The target is a four helix bundle protein from Chryseobacterium.

Target sequence: MFLNLNHYKLDVYQSARELRIECYKILSKIPDHEKFNIIDQIRRASTSVVLNITEGCSRKSELERKRYFEIARGSVVELDSCFDIIIECNYIK

Starting minibinder sequence: SEEEDEELDQMLEYLIYFSGGDPEVVAGMKEYIAILKEARRKGEDVEEVAEELLEESMANKRKEAKKLLYFFDEEFGGNMAEEYEEALEQ

The two are predicted to dock like this:
Amino acid sequence: MFLNLNHYKLDVYQSARELRIECYKILSKIPDHEKFNIIDQIRRASTSVVLNITEGCSRKSELERKRYFEIARGSVVELDSCFDIIIECNYIK
Amino acid sequence: SEEEDEELDQMLEYLIYFSGGDPEVVAGMKEYIAILKEARRKGEDVEEVAEELLEESMANKRKEAKKLLYFFDEEFGGNMAEEYEEALEQ
């Protein structure tokens, strides 16, 4: 295992990975009728959440942790926007 | 039918490709597809089962997103988790 996580940071890391898994499950409803750009955005944003949580959890500096967690937070918001577009465009019924 | 099973297998391969082969995503997608294939084998309405699974995944996505936003609010201040929850209720 690459990371040295305590249990609190492990919980947030697990939530980031669960979020990514659920995003991929939702994408399964779209593959034949979707513009690949929105699917790719979801894939990249969900991966960004995991990667930036991982980076933040590995940093000892509070300032560096905050920077990475802010990026992860932005990716969570981006995911929400992508799914709003998908729902509004009726890509998921 | 074999055509419906082939469609599910193609969906699985597609999503595995886009995941970059992440083992947890692969395992989750295989489980998801297996549920749909079993529903078909039992004669259940596959589209209805898929809709139920989609609703569950959307709920789980929202739950995990909210947990992350609460964590960020506690670490750095703010009320983004509450704002997110309010937006979902609209």

All structures and binding effects described here were computed, and would need experiments to confirm them.

For A65R with Y84F, predicted binding to the target was steady. In the binder's third helix, A65 had only grazed target L19 and V76, whereas arginine lay against V76 and formed a salt bridge with target D80. In the fourth helix, phenylalanine met D80 as the tyrosine had. Binder L69 lost its contact with target V76, so gains and losses may have cancelled. The starting design remained the incumbent.

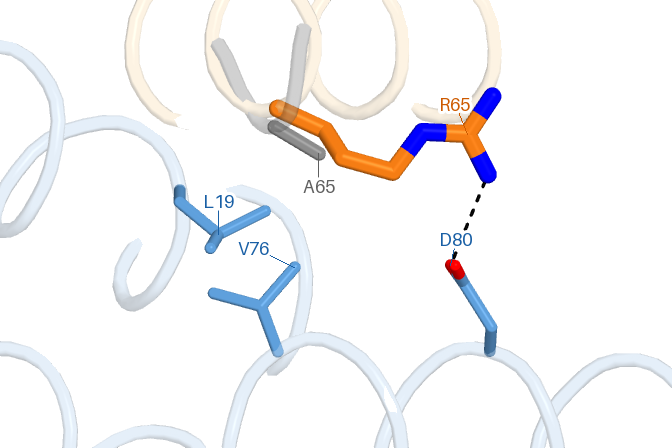
A65R is shown with the old side chain in gray, the new one in orange, and target L19, V76 and D80 in blue. Only one of the repeated predictions is pictured each time, with dashes for its possible hydrogen bonds; the text follows the consensus of the predictions, so the two can differ.

M29Y with K61M was predicted to improve binding greatly. In the second helix, M29 had rested on target Y24 and K25; tyrosine stayed against Y24 and added a hydrogen bond to its backbone. In the third helix, methionine kept the lysine's contacts with target L19, I26 and F83, though not C23. Removing a charge from this hydrophobic patch plausibly helped, but neither replacement was tested alone. Both entered the incumbent.

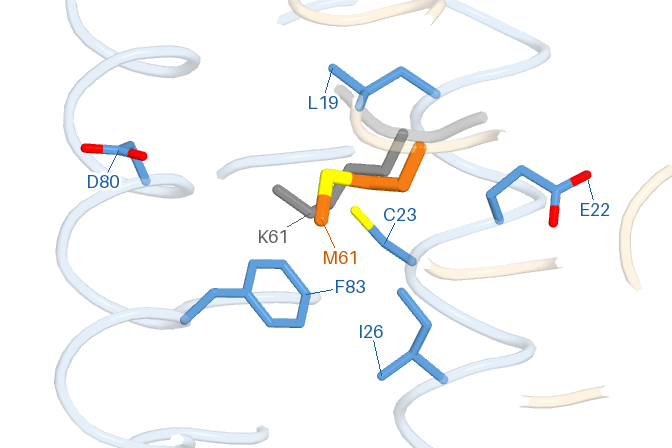
K61M is shown among target L19, C23, I26 and F83.

Y32D was worth a look, because it improved modelled binding to the target. The second-helix tyrosine had only skimmed target S28 and K29, while aspartate settled against target K25 and made a salt bridge with it. A complementary charge apparently served better than a poorly engaged ring. D32 was carried forward.

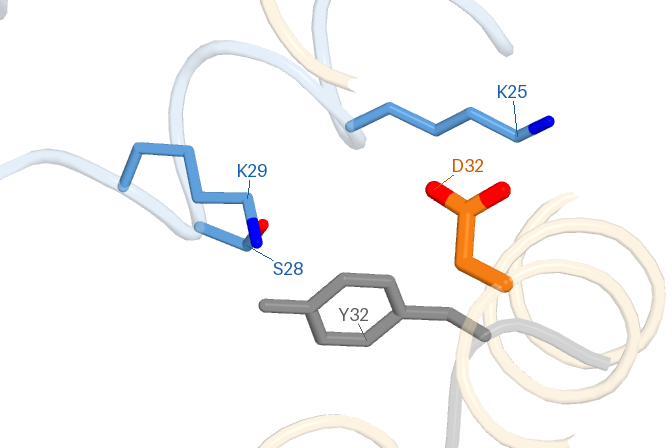
Y32D is shown beside target K25, S28 and K29.

For the variant combining D32S and F71L, the predicted affinity declined sharply. Binder D32 had paired with target K25, and F71, in the third helix, had lain against target Y8, V12 and F69. The variant could not be placed reliably on the target, so its contacts were unknown. Losing the charge, the aromatic ring or both could have been responsible. The incumbent stood.

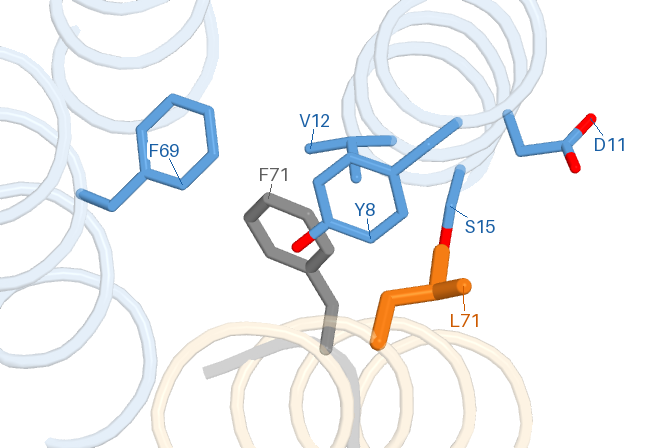
F71L is shown with target Y8, V12 and F69.

For L54I, computed binding to the target was about level. The third-helix leucine had touched target I26, K29 and I92, and isoleucine, which branches closer to the backbone, kept only K29. The lost packing seemed to matter little, and the incumbent kept L54.

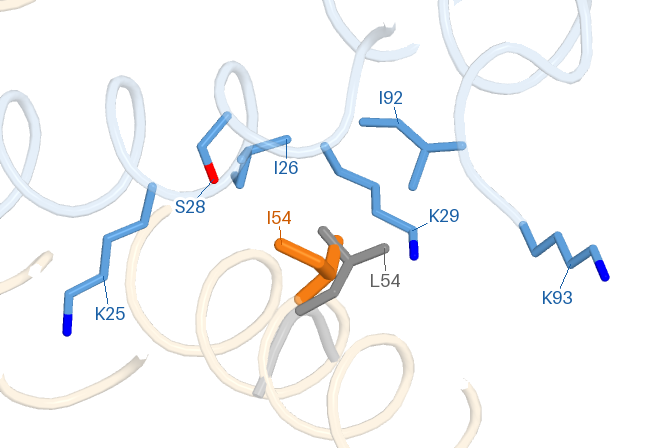
L54I is shown near target I26, K29 and I92.

D32Y with L68W was predicted to impair binding severely. Tyrosine touched target K29 but gave up the aspartate's salt bridge to K25. In the third helix, L68 had fitted against target S15, A16, L19 and V76; tryptophan kept V76 and otherwise reached toward V12, I53, A72 and R73. The reversal at position 32 probably cost something, and the bulky ring may have disturbed the helix's fit, but their shares could not be separated. Neither was kept.

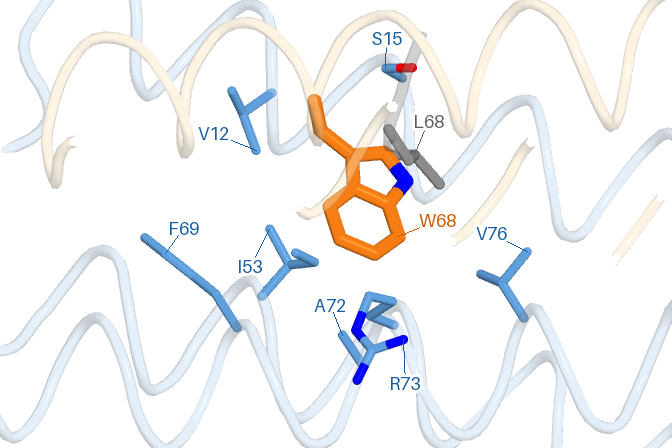
L68W is shown among target V12, I53, A72, R73 and V76.

G28I merited a look, because it impaired predicted binding. The second-helix glycine had made scant contact with target K25, and isoleucine pressed against both I21 and K25. However, binder D32 lost its packing with K25, and binder F18 and S19 lost theirs with target Y24. The added bulk seemed to displace more useful contacts than it supplied, and glycine stayed.

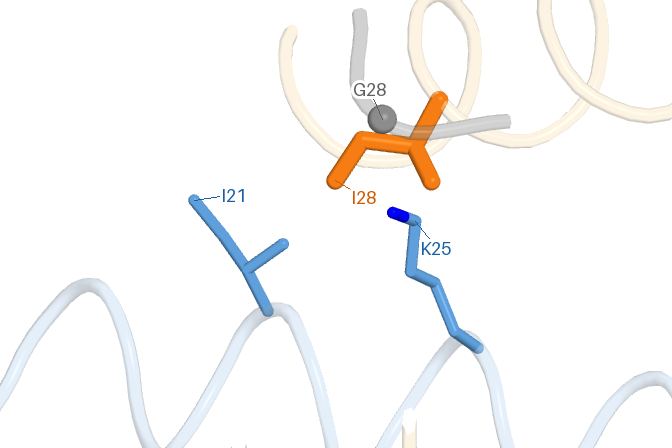
G28I is shown next to target I21 and K25.

For the E64H variant, the computed affinity held steady. Histidine reproduced the third-helix glutamate's hydrogen bond to target S15 and its packing with S15, E18 and L19. This suggested that the site could be served without a negative charge. The incumbent was unchanged.

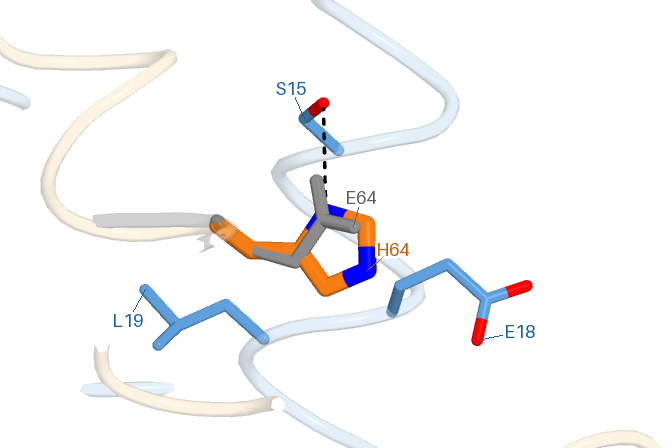
E64H is shown with target S15, E18 and L19.

For S57E with K67L, both in the third helix, predicted binding was much lower. S57 had hydrogen-bonded to target E22; glutamate instead brought a like charge close to it, while lying against target K25, I26 and K29. Position 67 hardly reached target S15 with either side chain. The binder shifted, losing the salt bridges from its D22 to target R20 and its E24 to target R17, although D22 picked up R17. Repulsion was a plausible cause, but K67L could not be excluded. Both were dropped.

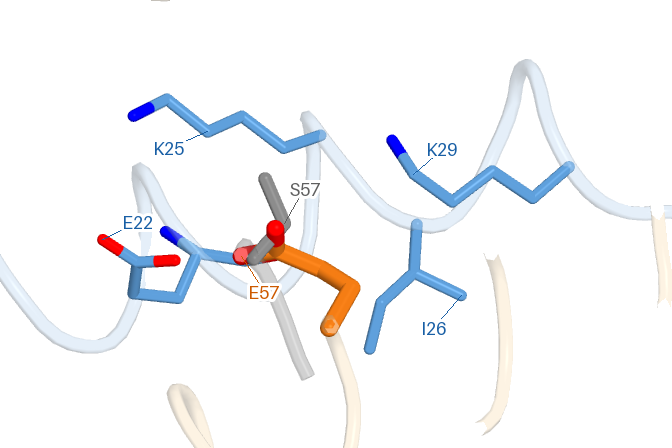
S57E is shown beside target E22, K25, I26 and K29.

V25T with M61W made no appreciable difference to modelled binding. In the second helix, threonine sat against target Y24 as the similarly shaped valine had. Tryptophan kept the methionine's contacts with target L19, I26 and F83 and added E22, C23, L79 and D80, while binder Y84 lost touch with D80. The patch appeared to have room for a large ring, but the wider contact brought the pair no net gain. The incumbent kept V25 and M61.

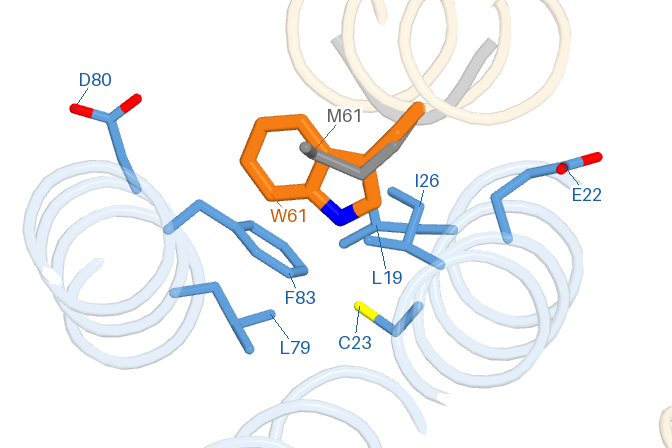
M61W is shown among target L19, C23, I26, L79 and F83.

E24Y was worth noting, because it did not move predicted binding. Early in the second helix, tyrosine preserved the glutamate's packing with target R17 and I21 but lost the salt bridge to R17. Either that bridge contributed little or the ring compensated for it. E24 was retained.

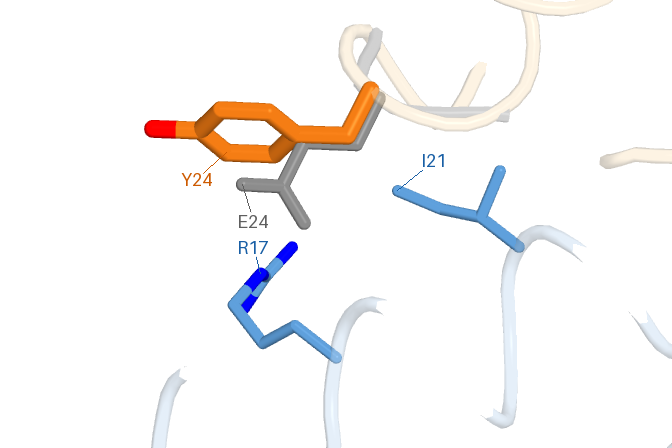
E24Y is shown next to target R17 and I21.

For the variant with Y84F alone, the expected affinity held steady. Both rings leaned on target D80, which suggested that the tyrosine hydroxyl added little. The incumbent kept Y84.

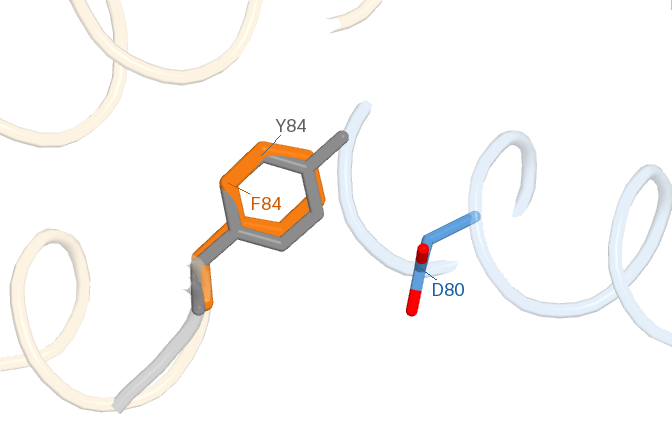
Y84F is shown beside target D80.

For S57A, computed binding to the target was steady. Alanine gave up the serine's hydrogen bond to target E22 and touched K25, and a salt bridge appeared between binder E51 and target K93. The hydrogen bond therefore looked dispensable, and its loss alone was unlikely to explain the fall with S57E and K67L. Serine stayed.

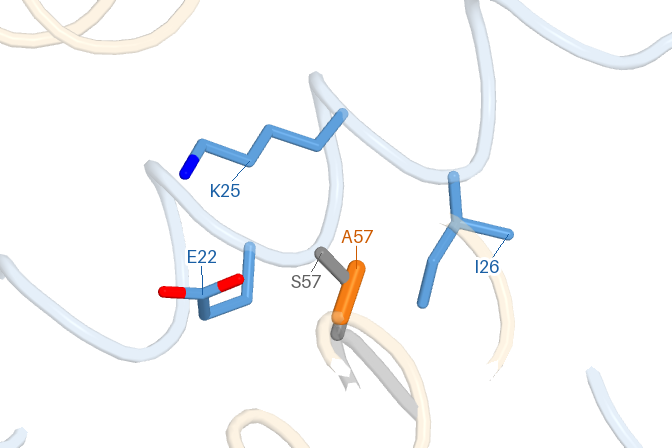
S57A is shown with target E22, K25 and I26.

F71Y was predicted to make no real difference to binding. Tyrosine kept the phenylalanine's contacts with target Y8 and V12 but not F69. This was consistent with an aromatic ring suiting the site, without proving that leucine had caused the earlier decline. The replacement was not adopted.

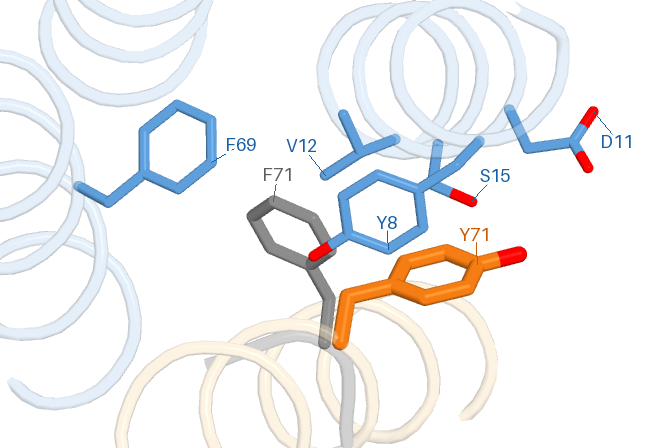
F71Y is shown near target Y8, V12 and F69.

M80H deserved a look, because it left modelled binding about where it was. The fourth-helix methionine had covered target R73 and V77, while histidine met only R73. Binder F76 also lost contact with target E70 and R73. The contacts did not explain why these losses were tolerated. M80 remained.

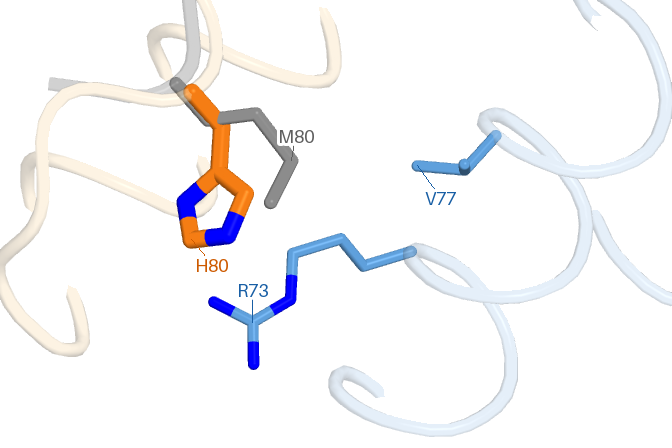
M80H is shown beside target R73 and V77.

For the Y29R variant, the predicted affinity declined steeply. Arginine hydrogen-bonded to target S28, but lost both the tyrosine's packing against target Y24 and its bond to that residue's backbone. Binder D32 also stopped packing with target K25, as did binder F18 with target I39. A flexible cation was probably a poor substitute for the ring, especially near the target's lysines. The incumbent kept Y29.

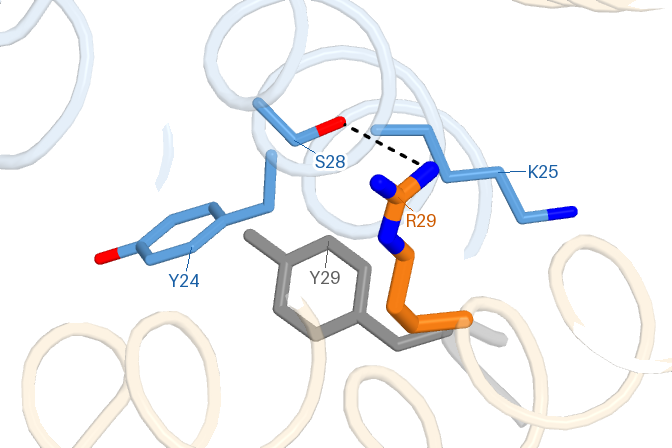
Y29R is shown with target Y24, K25 and S28.

For A65M, predicted binding to the target was higher. Where alanine had scarcely reached target L19 and V76, methionine lay against V76 and D80, and binder F72 gained a contact with target I53. The longer nonpolar chain probably filled unused space. Arginine had reached the same residues without a gain, perhaps because its charge was costly to bury, though it was tested alongside Y84F in the starting design. M65 joined the incumbent.

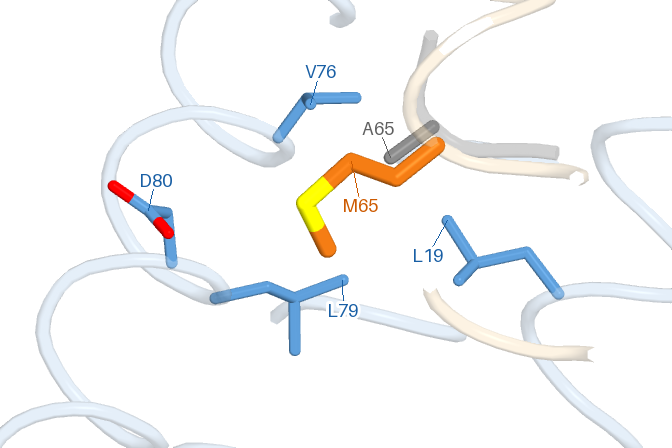
A65M is shown among target L19, V76, L79 and D80.

F76Q made essentially no difference to computed binding. Late in the third helix, phenylalanine had spanned target K66, F69, E70 and R73. Glutamine still touched K66 and R73, and hydrogen-bonded to E70 and the backbone of K66. On this largely charged surface, polar bonds seemed a fair exchange for ring packing. F76 was retained.

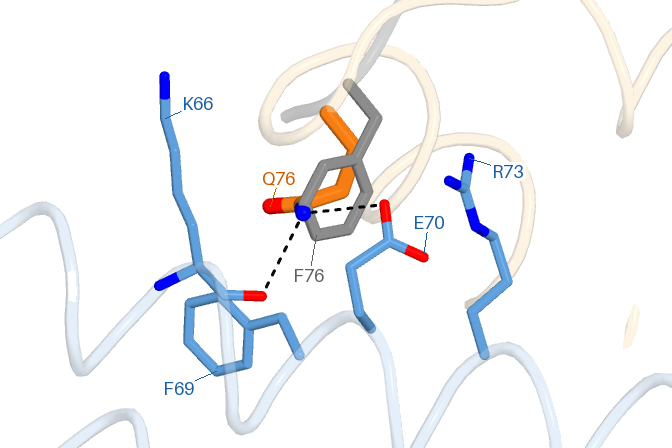
F76Q is shown near target K66, F69, E70 and R73.

D32E was worth a look, because it did not shift predicted binding. The longer acid still rested against target K25, but its salt bridge moved from that lysine to target K29. Either lysine appeared to be an adequate partner. The incumbent kept D32.

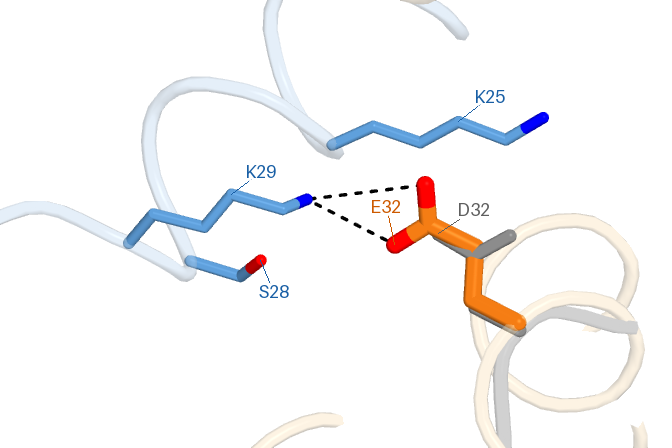
D32E is shown beside target K25, S28 and K29.

The best design overall carried M29Y, Y32D, K61M and A65M. Its interface was modelled with confidence, and it was predicted to bind far better than the start.

Final sequence: SEEEDEELDQMLEYLIYFSGGDPEVVAGYKEDIAILKEARRKGEDVEEVAEELLEESMANMRKEMKKLLYFFDEEFGGNMAEEYEEALEQ

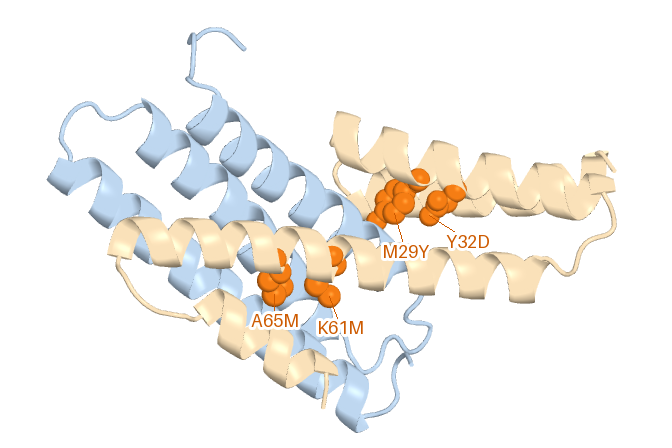
The final complex is shown with the target in pale blue, the binder in pale orange, and the side chains that differ from the start as orange spheres.

The predictions favored uncharged, hydrophobic side chains along the binder's third helix: methionine at 61 against target L19, I26 and F83, with tryptophan tolerated, and methionine at 65 against target V76 and D80. Binder L68, F71 and F72 continued that face, and tyrosine was acceptable at 71. In the second helix, they favored tyrosine at 29, packed against target Y24 and bonded to its backbone, and an acid at 32 within reach of target K25 or K29. Binder positions 24, 54, 64, 76, 80 and 84 each accepted the alternative tried, and 57 accepted alanine.

The predictions argued against arginine at binder position 29 and the bulk of isoleucine at 28. They also cautioned against an acid at 57 beside target E22, tryptophan at 68 and leucine at 71, although each of these was tested only together with another replacement.